# Fitting an antibody Fv to a mixed surface on human PPT2

The site considered here on human lysosomal thioesterase PPT2 mixes aromatic and aliphatic side chains with acidic and basic ones, spread over helices and loops. Covering nonpolar surface releases water favorably, whereas covering a charge is costly unless a partner replaces that water. An antibody Fv must strike this balance with its binding loops.

Target sequence: SYKPVIVVHGLFDSSYSFRHLLEYINETHPGTVVTVLDLFDGRESLRPLWEQVQGFREAVVPIMAKAPQGVHLICYSQGGLVCRALLSVMDDHNVDSFISLSSPQMGQYGDTDYLKWLFPTSMRSNLYRICYSPWGQEFSICNYWHDPHHDDLYLNASSFLALINGERDHPNATVWRKNFLRVGHLVLIGGPDDGVITPWQSSFFGFYDANETVLEMEEQLVYLRDSFGLKTLLARGAIVRCPMAGISHTAWHSNRTLYETCIEPWLS

Starting Fv: VH: QVQLVQSGAEVKKPGSSVKVSCKASGGTFSYYAISWVRQAPGQGLEYLGMIIPMFGVAEYNEKFKGRVTITADKSTSTAYMELSSLRSEDTAVYYCARGPGFTDDFEGYFDYWGQGTMVTVSS VL: DVVMTQSPLSLPVTLGQPASISCRSSQSLVYKDANTFLYWFQQRPGQSPRRLIYKVSNLDSGVPDRFSGSGSGTDFTLKISRVEAEDVGVYYCMQATHRPWTFGQGTKLEIK

A model of the two together, with the target as the first chain:
């Protein structure tokens, strides 16, 4: 039998968005128990990410307890950050495959399609003024906003991303790294035509330097210092990179080729 | 030049609700928060909460959570504050003010205020 | 909640003389980015509040230069170098570093 699968949605999203993914799993892995967590839906996805992590933690505990052989996580967009923090804070998780589906793992420095519609000129060079304030950190979007031109503000003000990346010292860093390293596989999925995740390489732990040149995962300080275990996982052969062109941000969970290529092999 | 124009005075009975409007002109409405502050007669200022229309999310002073609802209508550039289960101690002038956001100098922490709306709660 | 304490609560001043208003917070107002979100407002009789000073010491456009702000951490001061008749009103400090945002009790400035 197959391990249970837990699905965590993204910003302004809900469990309904995953109906096609559920269909694909049922076709290729019949009998698999799939739970799409119905928490922090729609506008509630703007609540601070640490609140979301706590709520999702409470929801996954009974599922994991019923499956001592392990579970898989499929985490989409903002949900991938929730899941990574979850894996850091849970010393008793039993996750085999953590599948990060177009998630801004190193942060976001770009407008969403929704924000572009509201603000026709780019906001990204100025959003730091809101996000790196006490008020801004109460919103999930700002918890992973990463302005490469104001890195000192990011490092000091980020209440979430700078901590789970180990970019700012904190007393739990060693424990969080140990917990995250319990994962069997880290499956990174994303692509250049996403249109929302900026840079799209954030889904693969790449990000901009101060000149907006993308440095890949292996060039990032958090990788080189092994701050939360990326270097260890890569050396262990546990990191799977599955880029795919031609997929927009809202289509990752409804593309059969993407599922068959990047997700299906990891749902043992 | 930002202007905030509020709805007129209200007289309400205890236990009812009041909804005060705040219409913004000048600047781009969705770029900044609209905050609400009240002042009981002869008393100081008290923060109630805010909304940023861009995100459609309101934040509340926990003292008023459950009784205050703050909303916005981007199509009319109007924010609303509704206070329910009114008591005599809710008698006050209610102000809207521009909060944080994308303003000309990014320093929009209560830099423009509405004229105030007197709400009187009497039996 | 962060308590903002103003002193004095009533300030009678002779025209042309200086005035000084103290504001103390129960916690440091220095945020992680080194900014201090401390603001001063003036409310003339029968009017809405008007912001005078943002982030401790920055004077708003249109505010006379006889007003100044200073301080750090938990102790802040608003000064008027020469009080004029138009300065009559209530002055409030406010902090926006900690949620909920809170105001001082107000200082009523009067002409003797």

Nothing here has been assayed: the structures and all effects on binding are a model's predictions. Binder residues are labelled heavy or light, and numbering runs sequentially along each chain, not by an antibody scheme. Each round is compared with the running best, initially the starting Fv.

## 1. Heavy Tyr31Leu + Ile52Tyr

Predicted binding is weaker, and the start remains the running best. The pair removes an aromatic ring from CDR-H1 and adds one to CDR-H2. Neither design can be placed reliably on the target, so contacts offer no explanation.

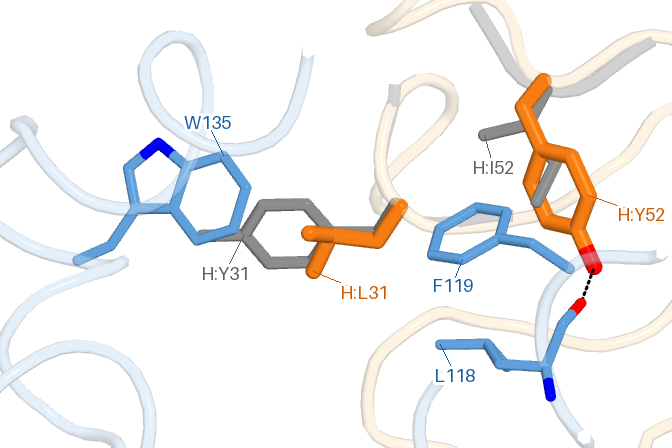
Heavy Ile52Tyr + Tyr31Leu near target Leu118, Phe119 and Trp135, with the old binder laid onto the new pose, old side chains gray, new ones orange and target residues blue. Throughout, dashed lines are the polar contacts of just the one model drawn; the description keeps to bonds found in a majority of the models.

## 2. Heavy Tyr31Ile

The predicted effect is negative, and heavy Tyr31 stays. Isoleucine is hydrophobic but lacks tyrosine's flat ring and hydroxyl group. With the binding geometry still uncertain, the loss cannot be traced to either feature.

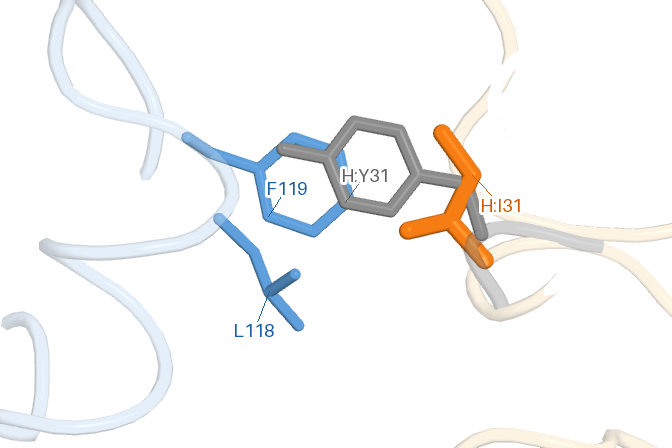
Heavy Tyr31Ile near target Leu118 and Phe119, with the old binder laid onto the new pose.

## 3. Heavy Glu59Arg + Phe106Trp

This pair is expected to enhance affinity greatly, and it becomes the running best. The Fv now adopts a well-defined pose. In CDR-H2, heavy Arg59 forms a salt bridge with target Glu138 and a hydrogen bond to that residue's backbone. In CDR-H3, heavy Trp106 lies against target Asn126, Arg129 and Ile130.

The charge reversal plausibly turns repulsion into attraction, while the indole offers more packing surface than a phenyl ring. This round alone cannot divide the credit.

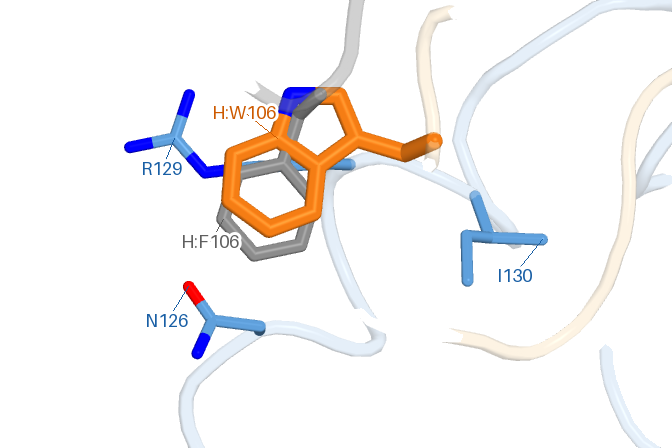
Heavy Phe106Trp with target Asn126, Arg129 and Ile130.

## 4. Heavy Asp104Ile + light Phe37Ala + light Arg99Glu

Predicted binding is about the same, and none of the three is kept. Light Ala37 loses the phenylalanine's contact with target Pro134, and light Glu99 gives up the arginine's salt bridge to target Glu138. Heavy residue 104 stays marginal, grazing target Met123 as aspartate and target Arg129, Ser133 and Pro134 as isoleucine.

The pose also shifts. Heavy Tyr31 and Met54 reach target Ile130, and heavy Ala33 meets target Trp135, while heavy Phe102 and Trp106 lose some packing. The gains may offset the losses, so the individual replacements need not be harmless.

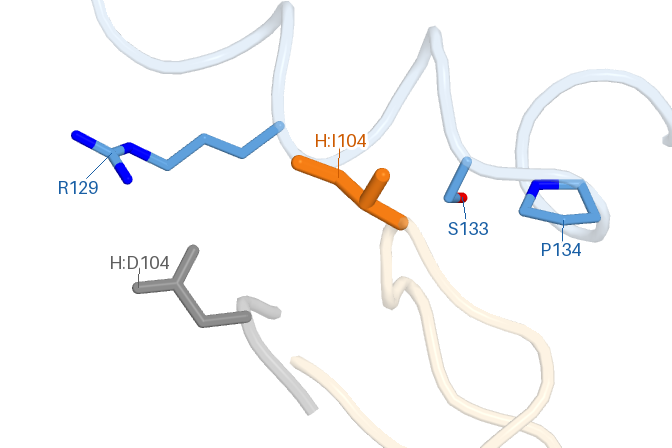
Heavy Asp104Ile near target Arg129, Ser133 and Pro134, with the old binder superposed on the new pose.

## 5. Heavy Pro100Ala

The variant is expected to be a much weaker binder and is set aside. Heavy Pro100 rests against target Trp135, whereas the alanine variant has no dependable pose. Proline both supplies a nonpolar ring and restricts the backbone, so its removal may cost direct packing as well as the shape of CDR-H3.

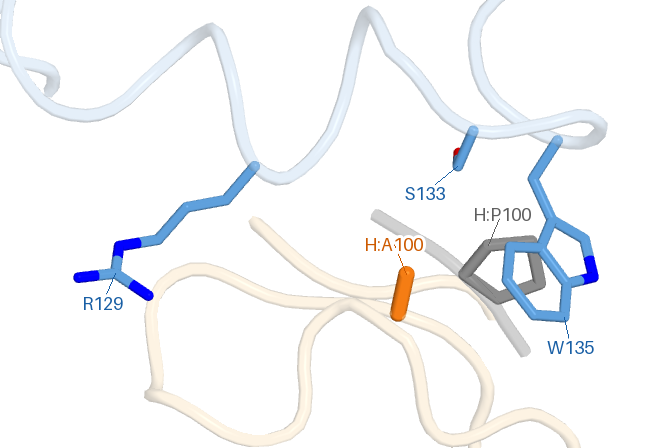
Heavy Pro100Ala near target Arg129, Ser133 and Trp135, with the old binder laid onto the new pose.

## 6. Light Tyr31Glu

The predicted effect is strongly negative, so the tyrosine stays. In CDR-L1, light Tyr31 covers target Ser133 and Pro134; with glutamate, the placement of the Fv becomes uncertain. Aromatic faces pair well with proline rings, and a flexible, strongly hydrated carboxylate is probably a poor substitute.

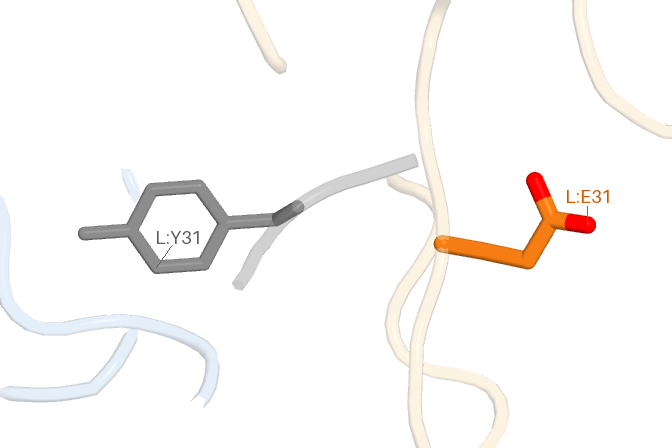
Light Tyr31Glu, with the old binder laid onto the new pose and no target residue close enough to be drawn.

## 7. Heavy Ile52Val + Phe102Ile

Predicted binding is far weaker, and the running best stands. Heavy Ile52 touches target Trp135 and Phe139. Heavy Phe102 meets the same rings, along with target Phe119, Ile130 and Cys142. The variant cannot be positioned with confidence.

Both replacements remain hydrophobic but are smaller, suggesting that this patch requires volume and shape as well as nonpolar character. Either or both could be responsible.

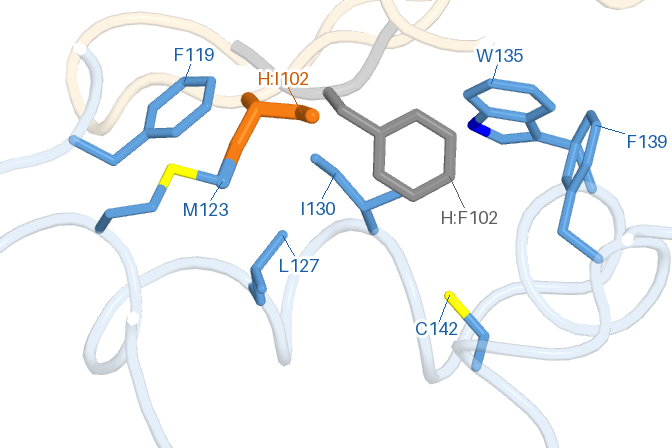
Heavy Phe102Ile with target Phe119, Met123, Leu127, Ile130, Trp135, Phe139 and Cys142.

## 8. Heavy Arg59Glu

This reversion is expected to reduce affinity sharply and is not kept. Arginine's salt bridge and backbone hydrogen bond with target Glu138 give way to an unresolved pose, plausibly because two carboxylates would now face each other. Since heavy Trp106 is still present, the comparison isolates position 59 as important. It leaves open how much the tryptophan adds.

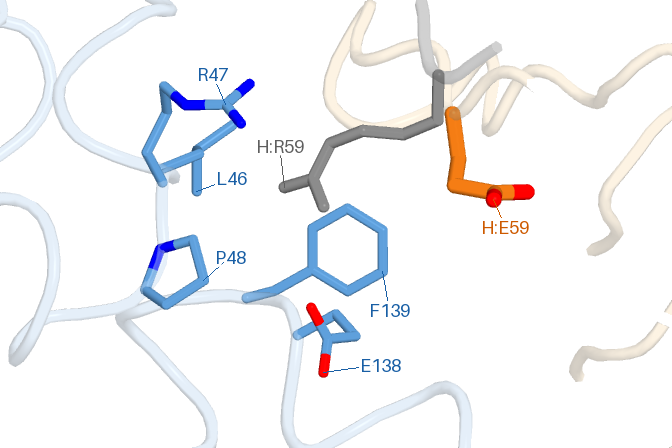
Heavy Arg59Glu with target Leu46, Arg47, Pro48, Glu138 and Phe139.

## 9. Heavy Met50Trp + light Lys32Arg + light Phe37Tyr

Predicted binding is far stronger, and all three replacements enter the running best. Where heavy Met50 touches only target Trp135, tryptophan spans target Trp135 and Phe139. The light-chain positions keep their partners: residue 37 lies on target Pro134, and residue 32 on target Asn156 and Ala157, still near the like charge of target Arg168. Heavy Trp106 loses contact with target Asn126.

Fuller coverage of the aromatic patch is a reasonable explanation, but no variant tests heavy Trp50 alone.

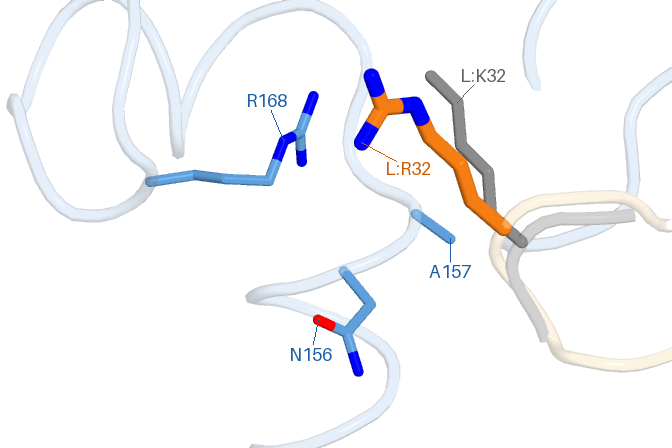
Light Lys32Arg with target Asn156, Ala157 and Arg168.

## 10. Heavy Val57Phe

The predicted effect is roughly neutral, and the running best is unchanged. Valine at this CDR-H2 position contacts target Leu46; phenylalanine also reaches target Arg47 and Phe139. Elsewhere, the heavy chain gains packing against target Phe119 and Met123. Heavy Arg59 moves away from target Pro48 and the like charge of Arg47, and heavy Trp106 leaves target Ile130. The larger ring appears to redistribute contacts without net benefit.

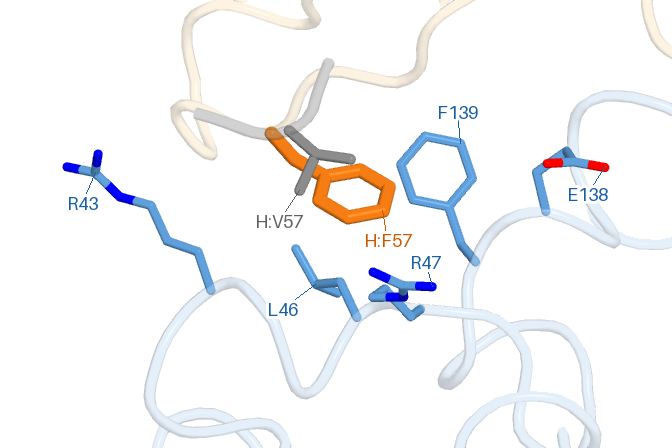
Heavy Val57Phe with target Arg43, Leu46, Arg47, Glu138 and Phe139.

## 11. Heavy Val57Ile

The variant is expected to be a stronger binder and becomes the running best. Isoleucine keeps valine's contact with target Leu46 and adds target Arg43. Nearby, heavy Phe55 gains target Trp117, and the backbone of heavy Ala58 hydrogen-bonds to target Arg47. Some packing against target Pro48, Ile130 and Glu138 is lost.

Since phenylalanine brings no predicted gain, size alone is an unlikely cause. Isoleucine keeps valine's β-branching and adds a single carbon, which may extend its reach while letting neighbors settle against the target.

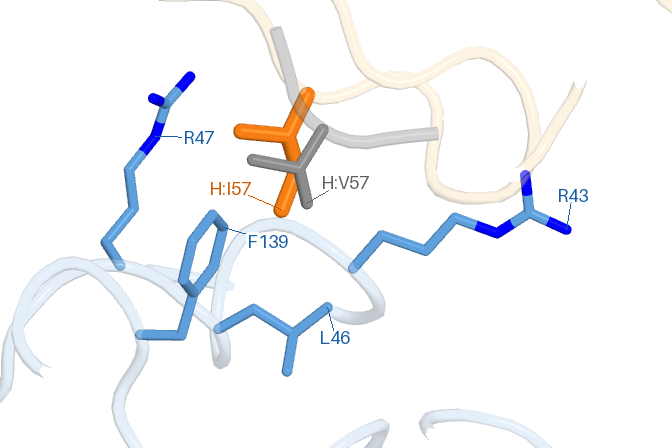
Heavy Val57Ile with target Arg43, Leu46, Arg47 and Phe139.

## 12. Light Trp101Phe

Expected affinity is essentially unchanged, and tryptophan is retained. In CDR-L3, light Trp101 touches target Trp135, whereas phenylalanine makes no persistent target contact. The salt bridge between light Arg99 and target Glu51 also disappears. These interactions seem to contribute little, even though one involves the heavily contacted target tryptophan.

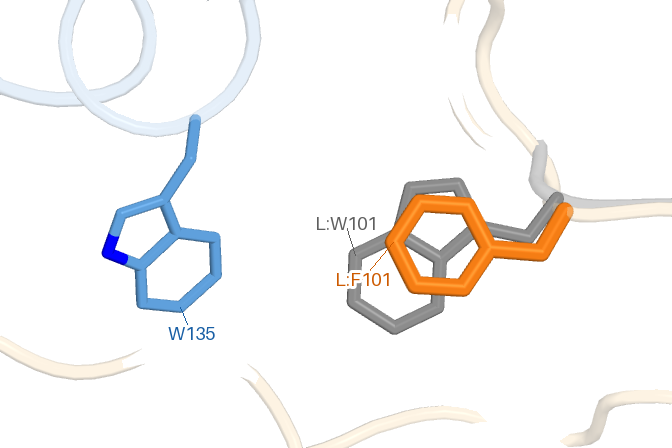
Light Trp101Phe with target Trp135.

## 13. Light Arg32Asp + Tyr37Phe

Predicted binding stays about level, and the pair is not adopted. Light Asp32 removes the like-charge pairing with target Arg168, but trades arginine's packing on target Asn156 and Ala157 for glancing contact with target Tyr132, Leu153 and Asn156. Light Phe37 still covers target Pro134, suggesting that the hydroxyl is dispensable.

Light Tyr31 gains target Tyr132 and Ala157, and heavy Asp104 switches a hydrogen bond from target Ser122 to Thr121. Meanwhile, heavy Trp106 loses target Arg129, and light Arg99 loses its bridge to target Glu51. These changes may roughly cancel.

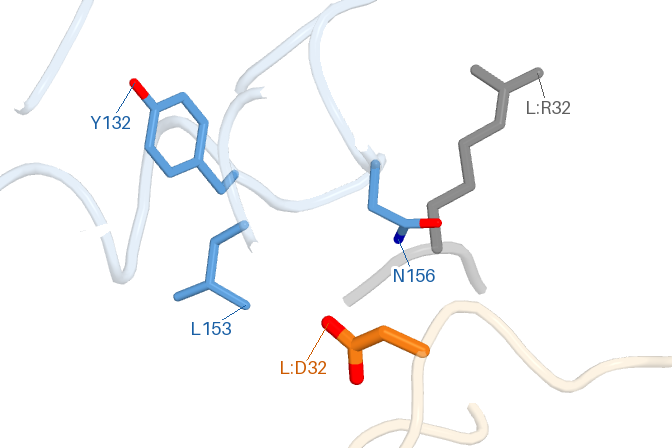
Light Arg32Asp near target Tyr132, Leu153 and Asn156, with the old binder superposed on the new pose.

## 14. Light Arg32Leu + Tyr37Met

The predicted effect is large and negative, and both replacements are discarded. Light Leu32 keeps contact with target Asn156 and Ala157 and adds Tyr132 and Leu153, but light Met37 no longer holds target Pro134. The heavy chain gains some packing, yet its Tyr31 and Phe55 lose interactions with target Trp117, and its Ala33 leaves target Trp135.

Losing the ring at light 37 may contribute. However, alanine there is tolerated in round 4, with different companions and a shifted pose, so the contacts do not settle the cause.

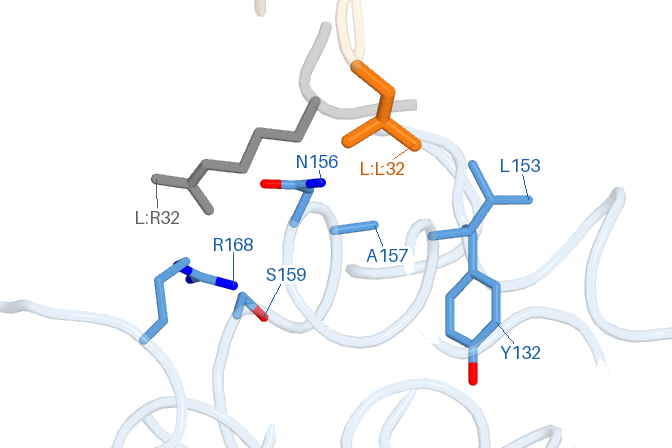
Light Arg32Leu with target Tyr132, Leu153, Asn156, Ala157, Ser159 and Arg168.

## The resulting design and the site's preferences

The best design overall comes from round 11, and its predicted binding is far stronger than that of the start. It carries heavy Met50Trp + Val57Ile + Glu59Arg + Phe106Trp and light Lys32Arg + Phe37Tyr.

Final Fv: VH: QVQLVQSGAEVKKPGSSVKVSCKASGGTFSYYAISWVRQAPGQGLEYLGWIIPMFGIARYNEKFKGRVTITADKSTSTAYMELSSLRSEDTAVYYCARGPGFTDDWEGYFDYWGQGTMVTVSS VL: DVVMTQSPLSLPVTLGQPASISCRSSQSLVYRDANTYLYWFQQRPGQSPRRLIYKVSNLDSGVPDRFSGSGSGTDFTLKISRVEAEDVGVYYCMQATHRPWTFGQGTKLEIK

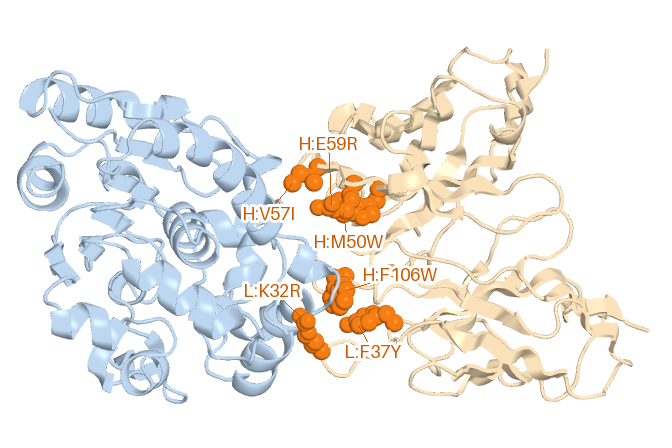
The whole final complex, with the target pale blue, the binder pale orange and side chains that differ from the start as orange spheres.

The predictions favor a closely fitted nonpolar core around target Trp135 and Phe139, built from aromatic rings at heavy 50, 102 and 106, isoleucine at heavy 52 and proline at heavy 100. Of these, only the proline is tested alone. Beside this core, they favor arginine at heavy 59, paired with target Glu138 and Glu51; tyrosine at light 31, over target Ser133 and Pro134; and isoleucine at heavy 57, against target Arg43 and Leu46.

Light 101 accepts a smaller ring, while heavy 104 and light 32, 37 and 99 tolerate change in certain combinations. The predictions argue against glutamate at heavy 59 or light 31, alanine at heavy 100, shrinking heavy 52 and 102 together, and pairing light Leu32 with Met37.